Minibinder variants against a copper-binding protein from Pseudomonadota

A glycine, with no side chain to cover its backbone, sits between a proline and a histidine in the chosen site on a copper-binding protein from Pseudomonadota. The binder is a helical miniprotein of 93 residues. All structures here, and all effects on binding, are computed predictions rather than measurements.

Target sequence: MNRRQTLLALALMPLMANAAGNHGGGHQETTGTAGDPAQVDRTIEVTMSDRMRFDPARIDVKAGQTIRFAVKNTGQQPHEMVIGSLDKLKEHAEKMRRNPGMKHEEPNMLRLDGGETGEVIWHFASPGEVDFACLIPGHLEAGMKGTIDVQPAP

Starting binder: MSEAEEIIEANQKLLNFFTEVAKENGLSDQFEEDVASMQAFFDSYKKDVEEGGKKSEKELKKGEKKLFKMMENLEKAVKKAREEKNEREKRKQ

Modelled complex:
Amino acid sequence: MNRRQTLLALALMPLMANAAGNHGGGHQETTGTAGDPAQVDRTIEVTMSDRMRFDPARIDVKAGQTIRFAVKNTGQQPHEMVIGSLDKLKEHAEKMRRNPGMKHEEPNMLRLDGGETGEVIWHFASPGEVDFACLIPGHLEAGMKGTIDVQPAP
Amino acid sequence: MSEAEEIIEANQKLLNFFTEVAKENGLSDQFEEDVASMQAFFDSYKKDVEEGGKKSEKELKKGEKKLFKMMENLEKAVKKAREEKNEREKRKQ
């Protein structure tokens, strides 16, 4: 029995499954995909506050980049950073409102209680505008949203 | 627009959202006094800011915290109303 050859074959198979976005909350490639933590190009700090604001609310990145968003909730209320298109974010907010207490974990989403920090790692393949918002009920409606301008690669 | 005016506007939008959700779920009467009290608070705070008053930031934060608590209570009430409706729909089948 040649155990070394068997182990090498098995070691190569899992990488694709772990890098894929999730099946229930996935976003189209135009808004990006879950990023590989080993491939981060830049880290961008983002704060969320009880003023119903992201700071910065407008972020510039380049197509082909994987970004680590280092997020801090400086308020006392829970807040979220959820990346996607505005239409899809509004649709998701409607589903959460109709199903109070629904919880899910998705790679495009980070929920932080007051004072907490965390990260979202996201890959932007295509130039264009990508949105982000807080989907805690009422917060998007109160103006808690921002944009990511994905510029063409040089 | 000043920082205080931006905060007041955001909280007014949140109170409007609260009121709409309560109405959609048949809960307006349950929260009527809370909504009126919160509206009066934000109206008074806005008027004071427009007249150059010095109502403290701590007072505004107290109002924000009360509205957050109201939102938590609304979520619980909506969840209860949905559960009761679902039980009635199951029994009609």

On helix 1 of the starting binder, E3 and I7 meet target R51, while A10, K13, L14 and F17 lie against target M52, R97 and residues around that glycine, G138. Helix 3 reaches the target loops bearing Q77 and P100. Each variant is built on and compared with the incumbent, the best design so far.

The first variant is K79->M, on helix 3, where the lysine only grazes target P100. It ranks far better and becomes the incumbent. The methionine brushes target R97, and the binder shifts so that its E6 and A10 meet target R51 and its I7 meets target D50. Removing a positive charge near target R97 and R98 may let the helices settle more comfortably.

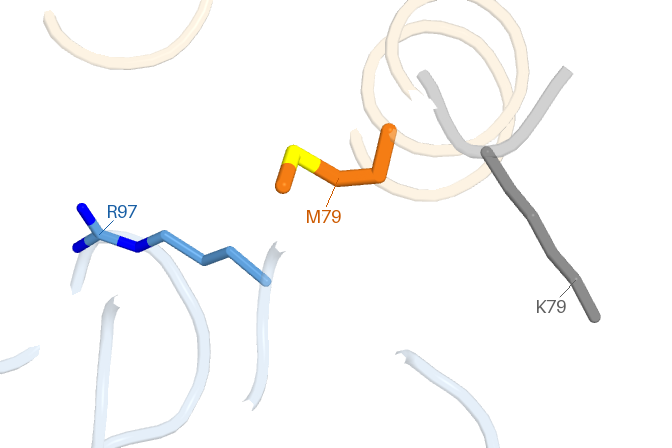
K79->M beside target R97, with the old binder laid onto the new pose, the old side chain gray, the new one orange and the target's residues blue. These views use one predicted model apiece and draw its polar contacts as dashes; the text counts only contacts that most of the models share.

E72->Y replaces a helix 3 glutamate that has no lasting contact with the target. The result is a much poorer predicted binder. The tyrosine finds no partner either, and the pose moves: binder F68 gains target P78, but the three contacts just acquired by helix 1 disappear. Their loss may account for the drop.

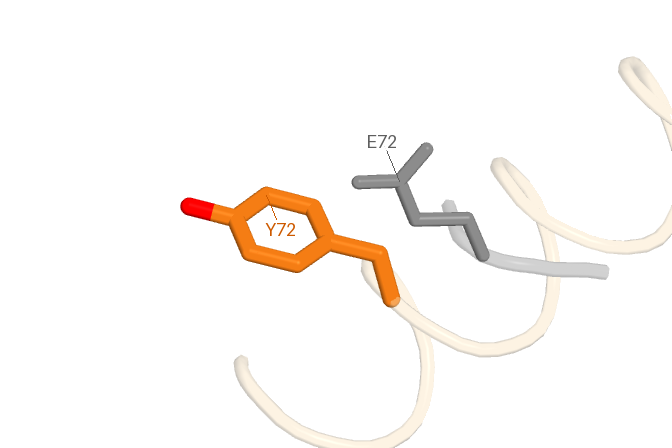
E72->Y, with the old binder laid onto the new pose and no target residue near enough to draw.

R82->S and E83->D come together, late in helix 3. The arginine forms a salt bridge with target E94 but lies near the like charge of target R98, which the glutamate brushes. The ranking is essentially unchanged, so the incumbent stays. S82 loses touch with the target, D83 rests on target P100, and binder E24 pairs with target R97. Gains and losses may cancel.

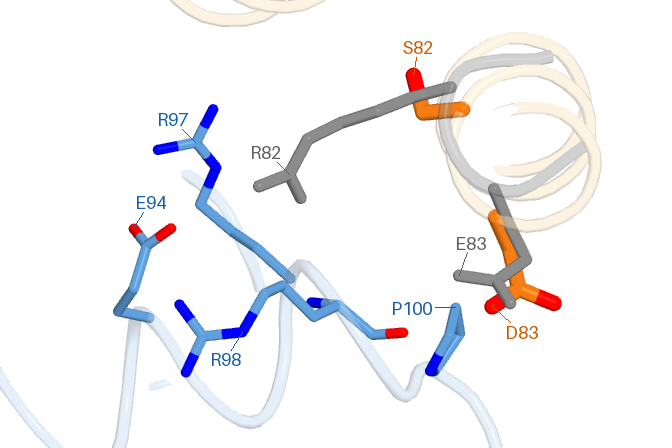
R82->S and E83->D with target E94, R97, R98 and P100.

L14->F enlarges a helix 1 leucine nestled against target M52, G138 and H139. The mutation is predicted to be very damaging. Phenylalanine touches the same three residues, but binder I7, A10 and N11 lose their respective contacts with target D50, R51 and Q77. The ring probably takes up too much room for the rest of the helix to lie close.

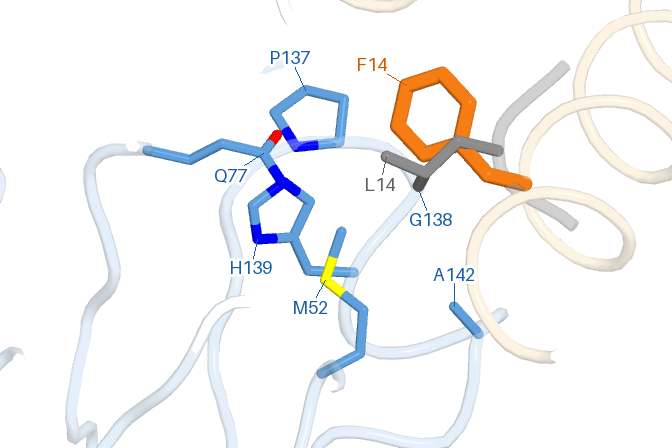
L14->F among target M52, Q77, P137, G138, H139 and A142.

The next variant combines A10->E, L14->Q and M71->Y. The alanine lies against target R51 and M52, the leucine against target M52, G138 and H139, and the helix 3 methionine just reaches target Q77. It ranks far worse, and the binder cannot be placed reliably enough to read contacts. Two polar groups beside the greasy target M52 are a plausible cause, though no single mutation can be blamed.

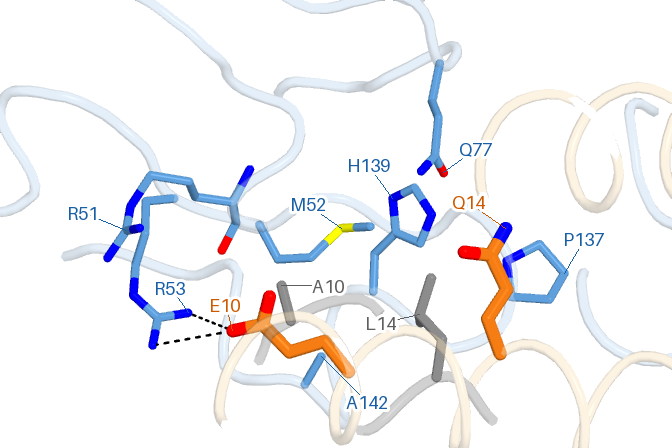
A10->E and L14->Q with target residues including R51, M52, R53 and H139.

E3->V and F17->A shorten two helix 1 side chains: a glutamate lying against target R51 and a ring covering target P137, G138 and E141. Predicted binding is far poorer, with no dependable model of the complex. Loss of the ring is a likely contributor, since a flat aromatic face suits proline and bare glycine backbone, but the two effects are not separated.

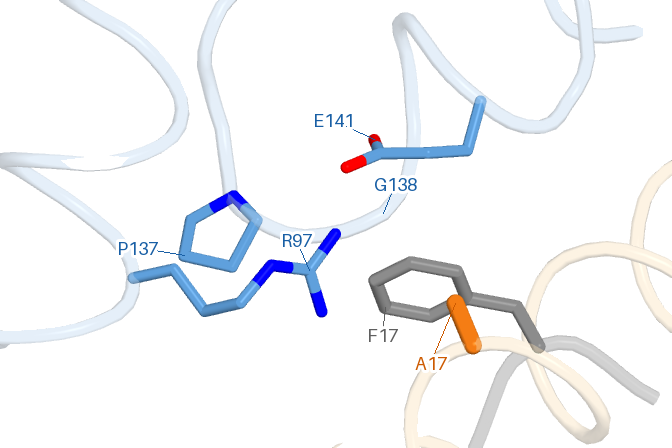
F17->A with target R97, P137, G138 and E141.

F68->Q changes a helix 3 ring that rests on target D50, Q76 and Q77. This variant ranks far below the incumbent. Glutamine still reaches target D50 and Q77, but target Q76 loses both that packing and a hydrogen bond from binder E64. Even this polar patch seems to prefer a broad, rigid side chain to a flexible amide.

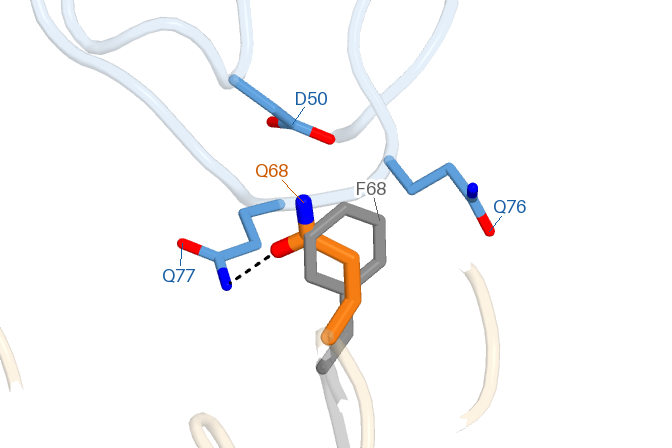
F68->Q beside target D50, Q76 and Q77.

K13->R is paired with F68->D. The helix 1 lysine touches target A142 near the positive target R53, and the phenylalanine covers target D50, Q76 and Q77. The pair ranks worse. R13 adds a hydrogen bond to the backbone of target A142, and D68 makes one to target Q77, but binder E64 and R82 lose their links to target Q76 and E94. The new bonds apparently do not repay those losses and the missing ring.

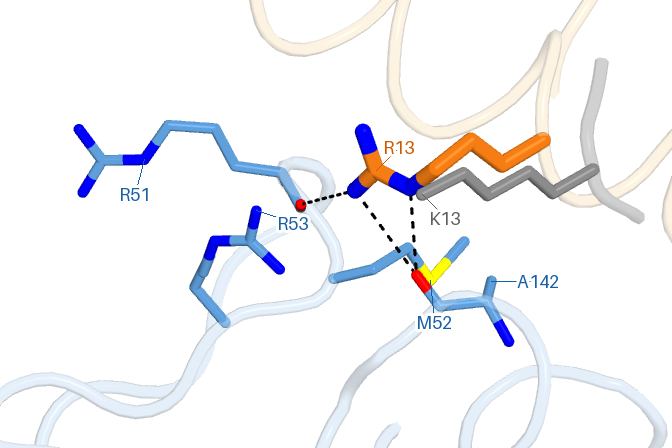
K13->R with target R51, M52, R53 and A142.

E75->K and R82->K put two lysines on helix 3. The glutamate skims target I136 and P137, and the arginine pairs with target E94 close to target R98. Together they are predicted to be damaging. K75 keeps the same light contacts, K82 sits near target R97 without the salt bridge, and binder N11 loses its hydrogen bond to target Q77. Extra net positive charge probably suits this arginine-bearing surface poorly.

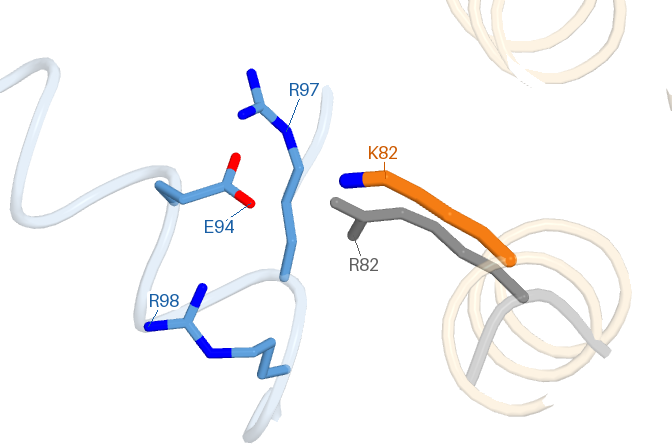
R82->K near target E94, R97 and R98.

Another variant carries L14->Q, F17->V and E83->V. The leucine and phenylalanine together cover target M52 and the patch around G138, while the glutamate grazes target R98. It is a far poorer predicted binder. Q14 hydrogen-bonds to target Q77, H139 and the backbone of P137, V17 no longer reaches that proline, and V83 still only grazes target R98. Polar bonds seem a poor substitute for nonpolar packing here, perhaps because the groups must first shed water.

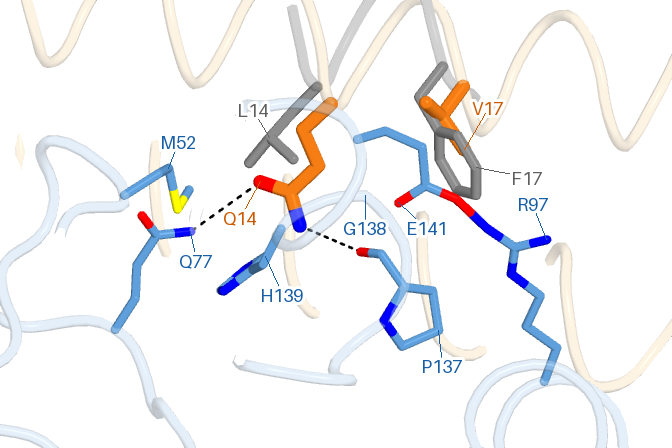
L14->Q and F17->V with target residues including M52, Q77, P137, G138 and H139.

D29->E and F42->L, on helix 2, are combined with E72->Y. None of the three original residues touches the target consistently. The variant ranks better, and all three mutations pass into the incumbent. In a shifted pose, Y72 lies on target Q77 and P78, binder L14 gains target A142 and binder F68 gains target R51, although helix 1 gives up three contacts with target D50 and R51. Since the tyrosine alone ranks far worse, one or both helix 2 changes may help seat it, perhaps by repacking the binder.

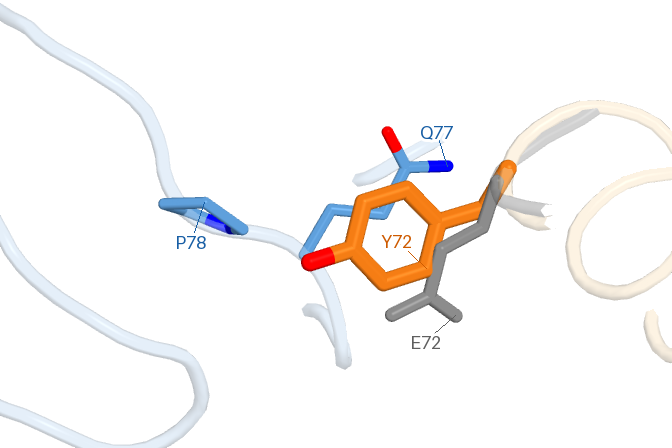
E72->Y beside target Q77 and P78, with the old binder laid onto the new pose.

F17->G, F68->Y and M79->Q alter three nonpolar contacts. In the new incumbent, F17 covers target P137, G138 and E141, F68 meets target D50 and R51, and M79 touches target P137. The combination is predicted to be severely damaging and yields no trustworthy placement. Glycine removes the ring and tends to loosen a helix, which could explain this, though the other mutations may contribute.

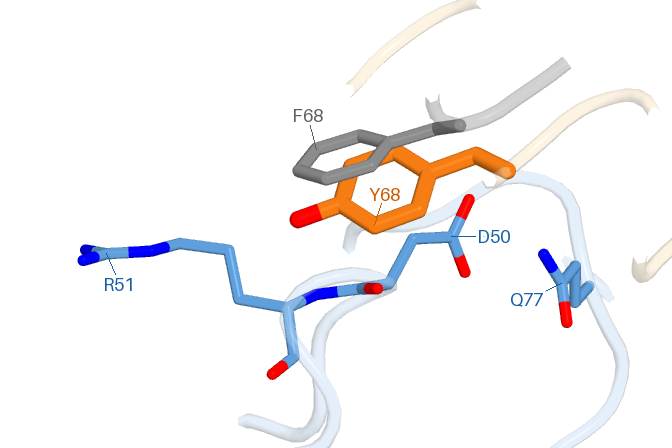
F68->Y with target D50, R51 and Q77.

E75->H, R82->Q and E83->L replace three charged residues on helix 3. E75 hydrogen-bonds to target H139, R82 bonds to the backbone of target R97, and E83 rests on target P100. The set is predicted to be tolerated, ranking about level, and is not kept. H75 makes only light contacts, Q82 retains the backbone bond and joins L83 on target P100, and binder E64 pairs with target R51. These three charges appear dispensable as a group.

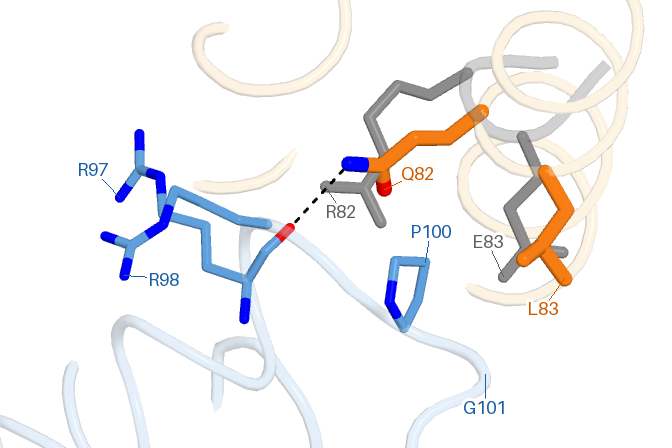
R82->Q and E83->L with target R97, R98, P100 and G101.

On helix 1, I7->Y and F17->L change the isoleucine against target R51 and the ring over target P137, G138 and E141. The ranking falls steeply. The binder moves, leaving Y7 on target D50 and L17 on target R97 and G138. Binder N11 gains hydrogen bonds, but binder E3 loses its salt bridge to target R51, and binder L14 leaves target M52 and A142. Either mutation could be disturbing the central packing.

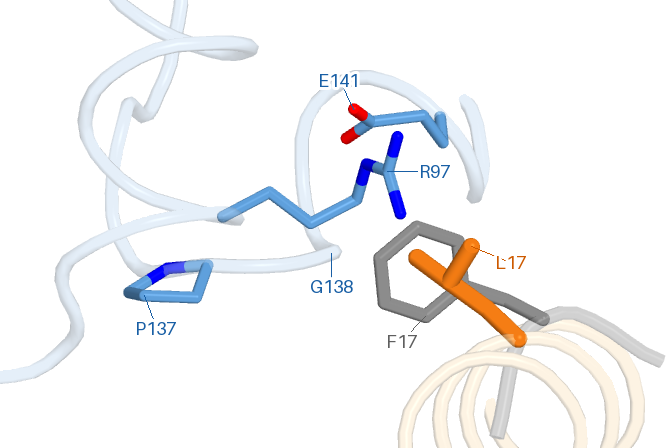
F17->L with target R97, P137, G138 and E141.

I7->E comes with E24->W, also on helix 1. The isoleucine leans on target R51, and the glutamate forms a salt bridge with target R97. This is a much poorer predicted binder. Binder E7 and E64 both pair with target R51, but binder E3 stops packing there and W24 finds no stable contact. More charge pairs at one arginine apparently cannot replace nonpolar packing on it plus the bridge to the other.

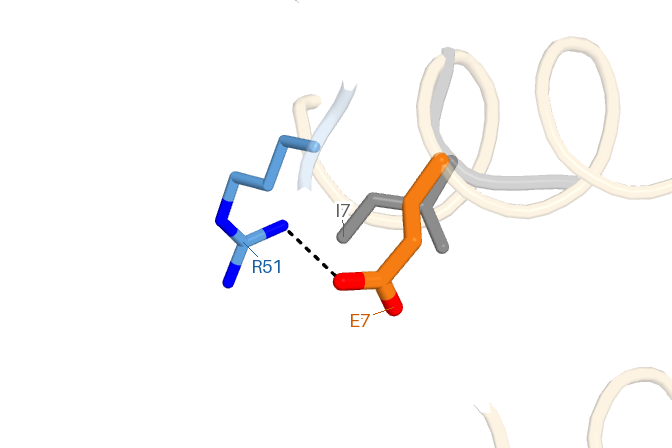
I7->E beside target R51.

L14->F, F17->Y and Y72->M are tried together. The leucine contacts target M52, G138, H139 and A142, the phenylalanine target P137, G138 and E141, and the tyrosine target Q77 and P78. The variant ranks far worse. F14 loses target H139 and A142, M72 loses target P78, and Y17 keeps the old contacts and adds target R97. L14->F, already costly alone in an earlier incumbent, may be enough to explain it.

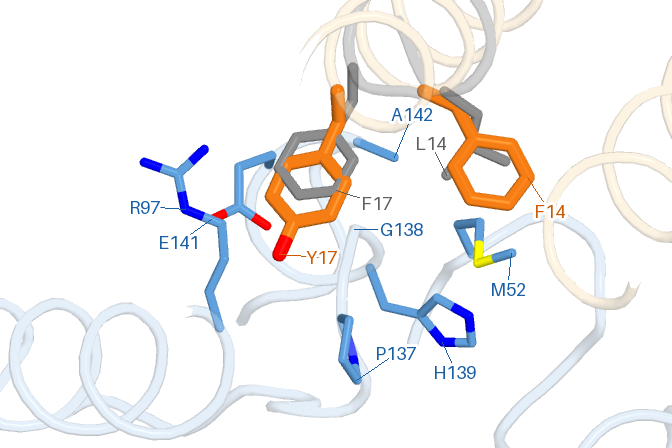
L14->F and F17->Y with target residues including M52, R97, G138, H139 and A142.

K13->I and R82->V exchange positive side chains for branched nonpolar ones. The lysine lies on target E141 and A142, and the arginine hydrogen-bonds to the backbone of target R97. The pair is predicted to be advantageous and joins the incumbent. I13 keeps both contacts and V82 rests on target P100. Binder M79 gains target R97 and binder N86 bonds to the backbone of target R98, while binder A10 leaves target M52. Less repulsion from the target's arginines may help, though neither mutation is tested alone.

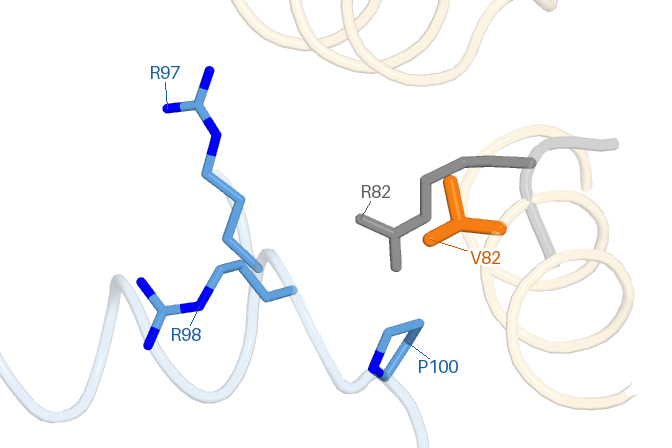
R82->V with target R97, R98 and P100.

E83->Q neutralizes the helix 3 glutamate resting on target P100. The ranking hardly moves, and the incumbent is retained. Glutamine makes the same contact, suggesting that charge matters little at this position.

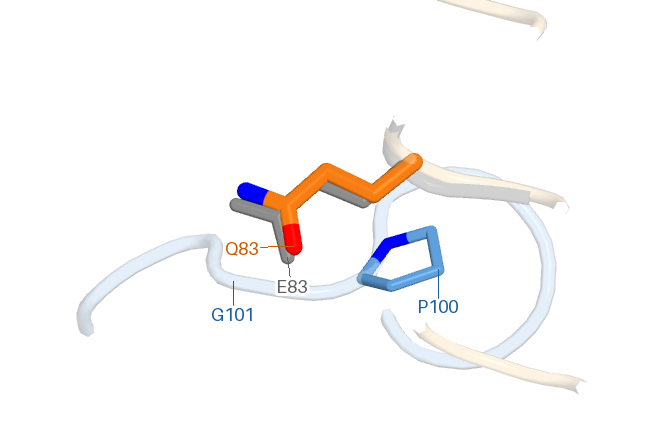
E83->Q beside target P100 and G101.

The best design overall carries K13->I, D29->E, F42->L, E72->Y, K79->M and R82->V. It ranks far better than the start, and its interface is predicted with confidence.

Final binder: MSEAEEIIEANQILLNFFTEVAKENGLSEQFEEDVASMQAFLDSYKKDVEEGGKKSEKELKKGEKKLFKMMYNLEKAVMKAVEEKNEREKRKQ

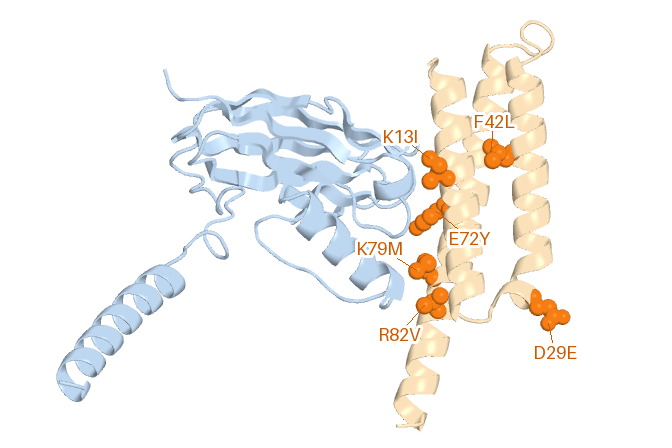
The final complex, with the target pale blue, the binder pale orange and side chains that differ from the start as orange spheres.

The predictions favor a closely fitted nonpolar center on binder helix 1: leucine at 14 against target M52, G138 and A142, and phenylalanine at 17 across target R97, P137, G138 and E141. Every variant that enlarges 14, makes it polar or shrinks 17 ranks far worse, although 17 is never changed alone. On helix 3 they favor phenylalanine at 68 against target D50 and R51, and methionine at 79 among target R97, P100 and P137. Tyrosine at 72, over target Q77 and P78, is favored only alongside the helix 2 changes.

Around that center, the preferred design meets target R51, R53 and R97 with binder E3, E6 and E24, and places branched nonpolar residues at 7, 13 and 82. Position 83 accepts several side chains. The predictions argue against polar replacements for the ring at 68, added positive charge facing target R97 and R98, and trading snug packing for extra hydrogen bonds or salt bridges.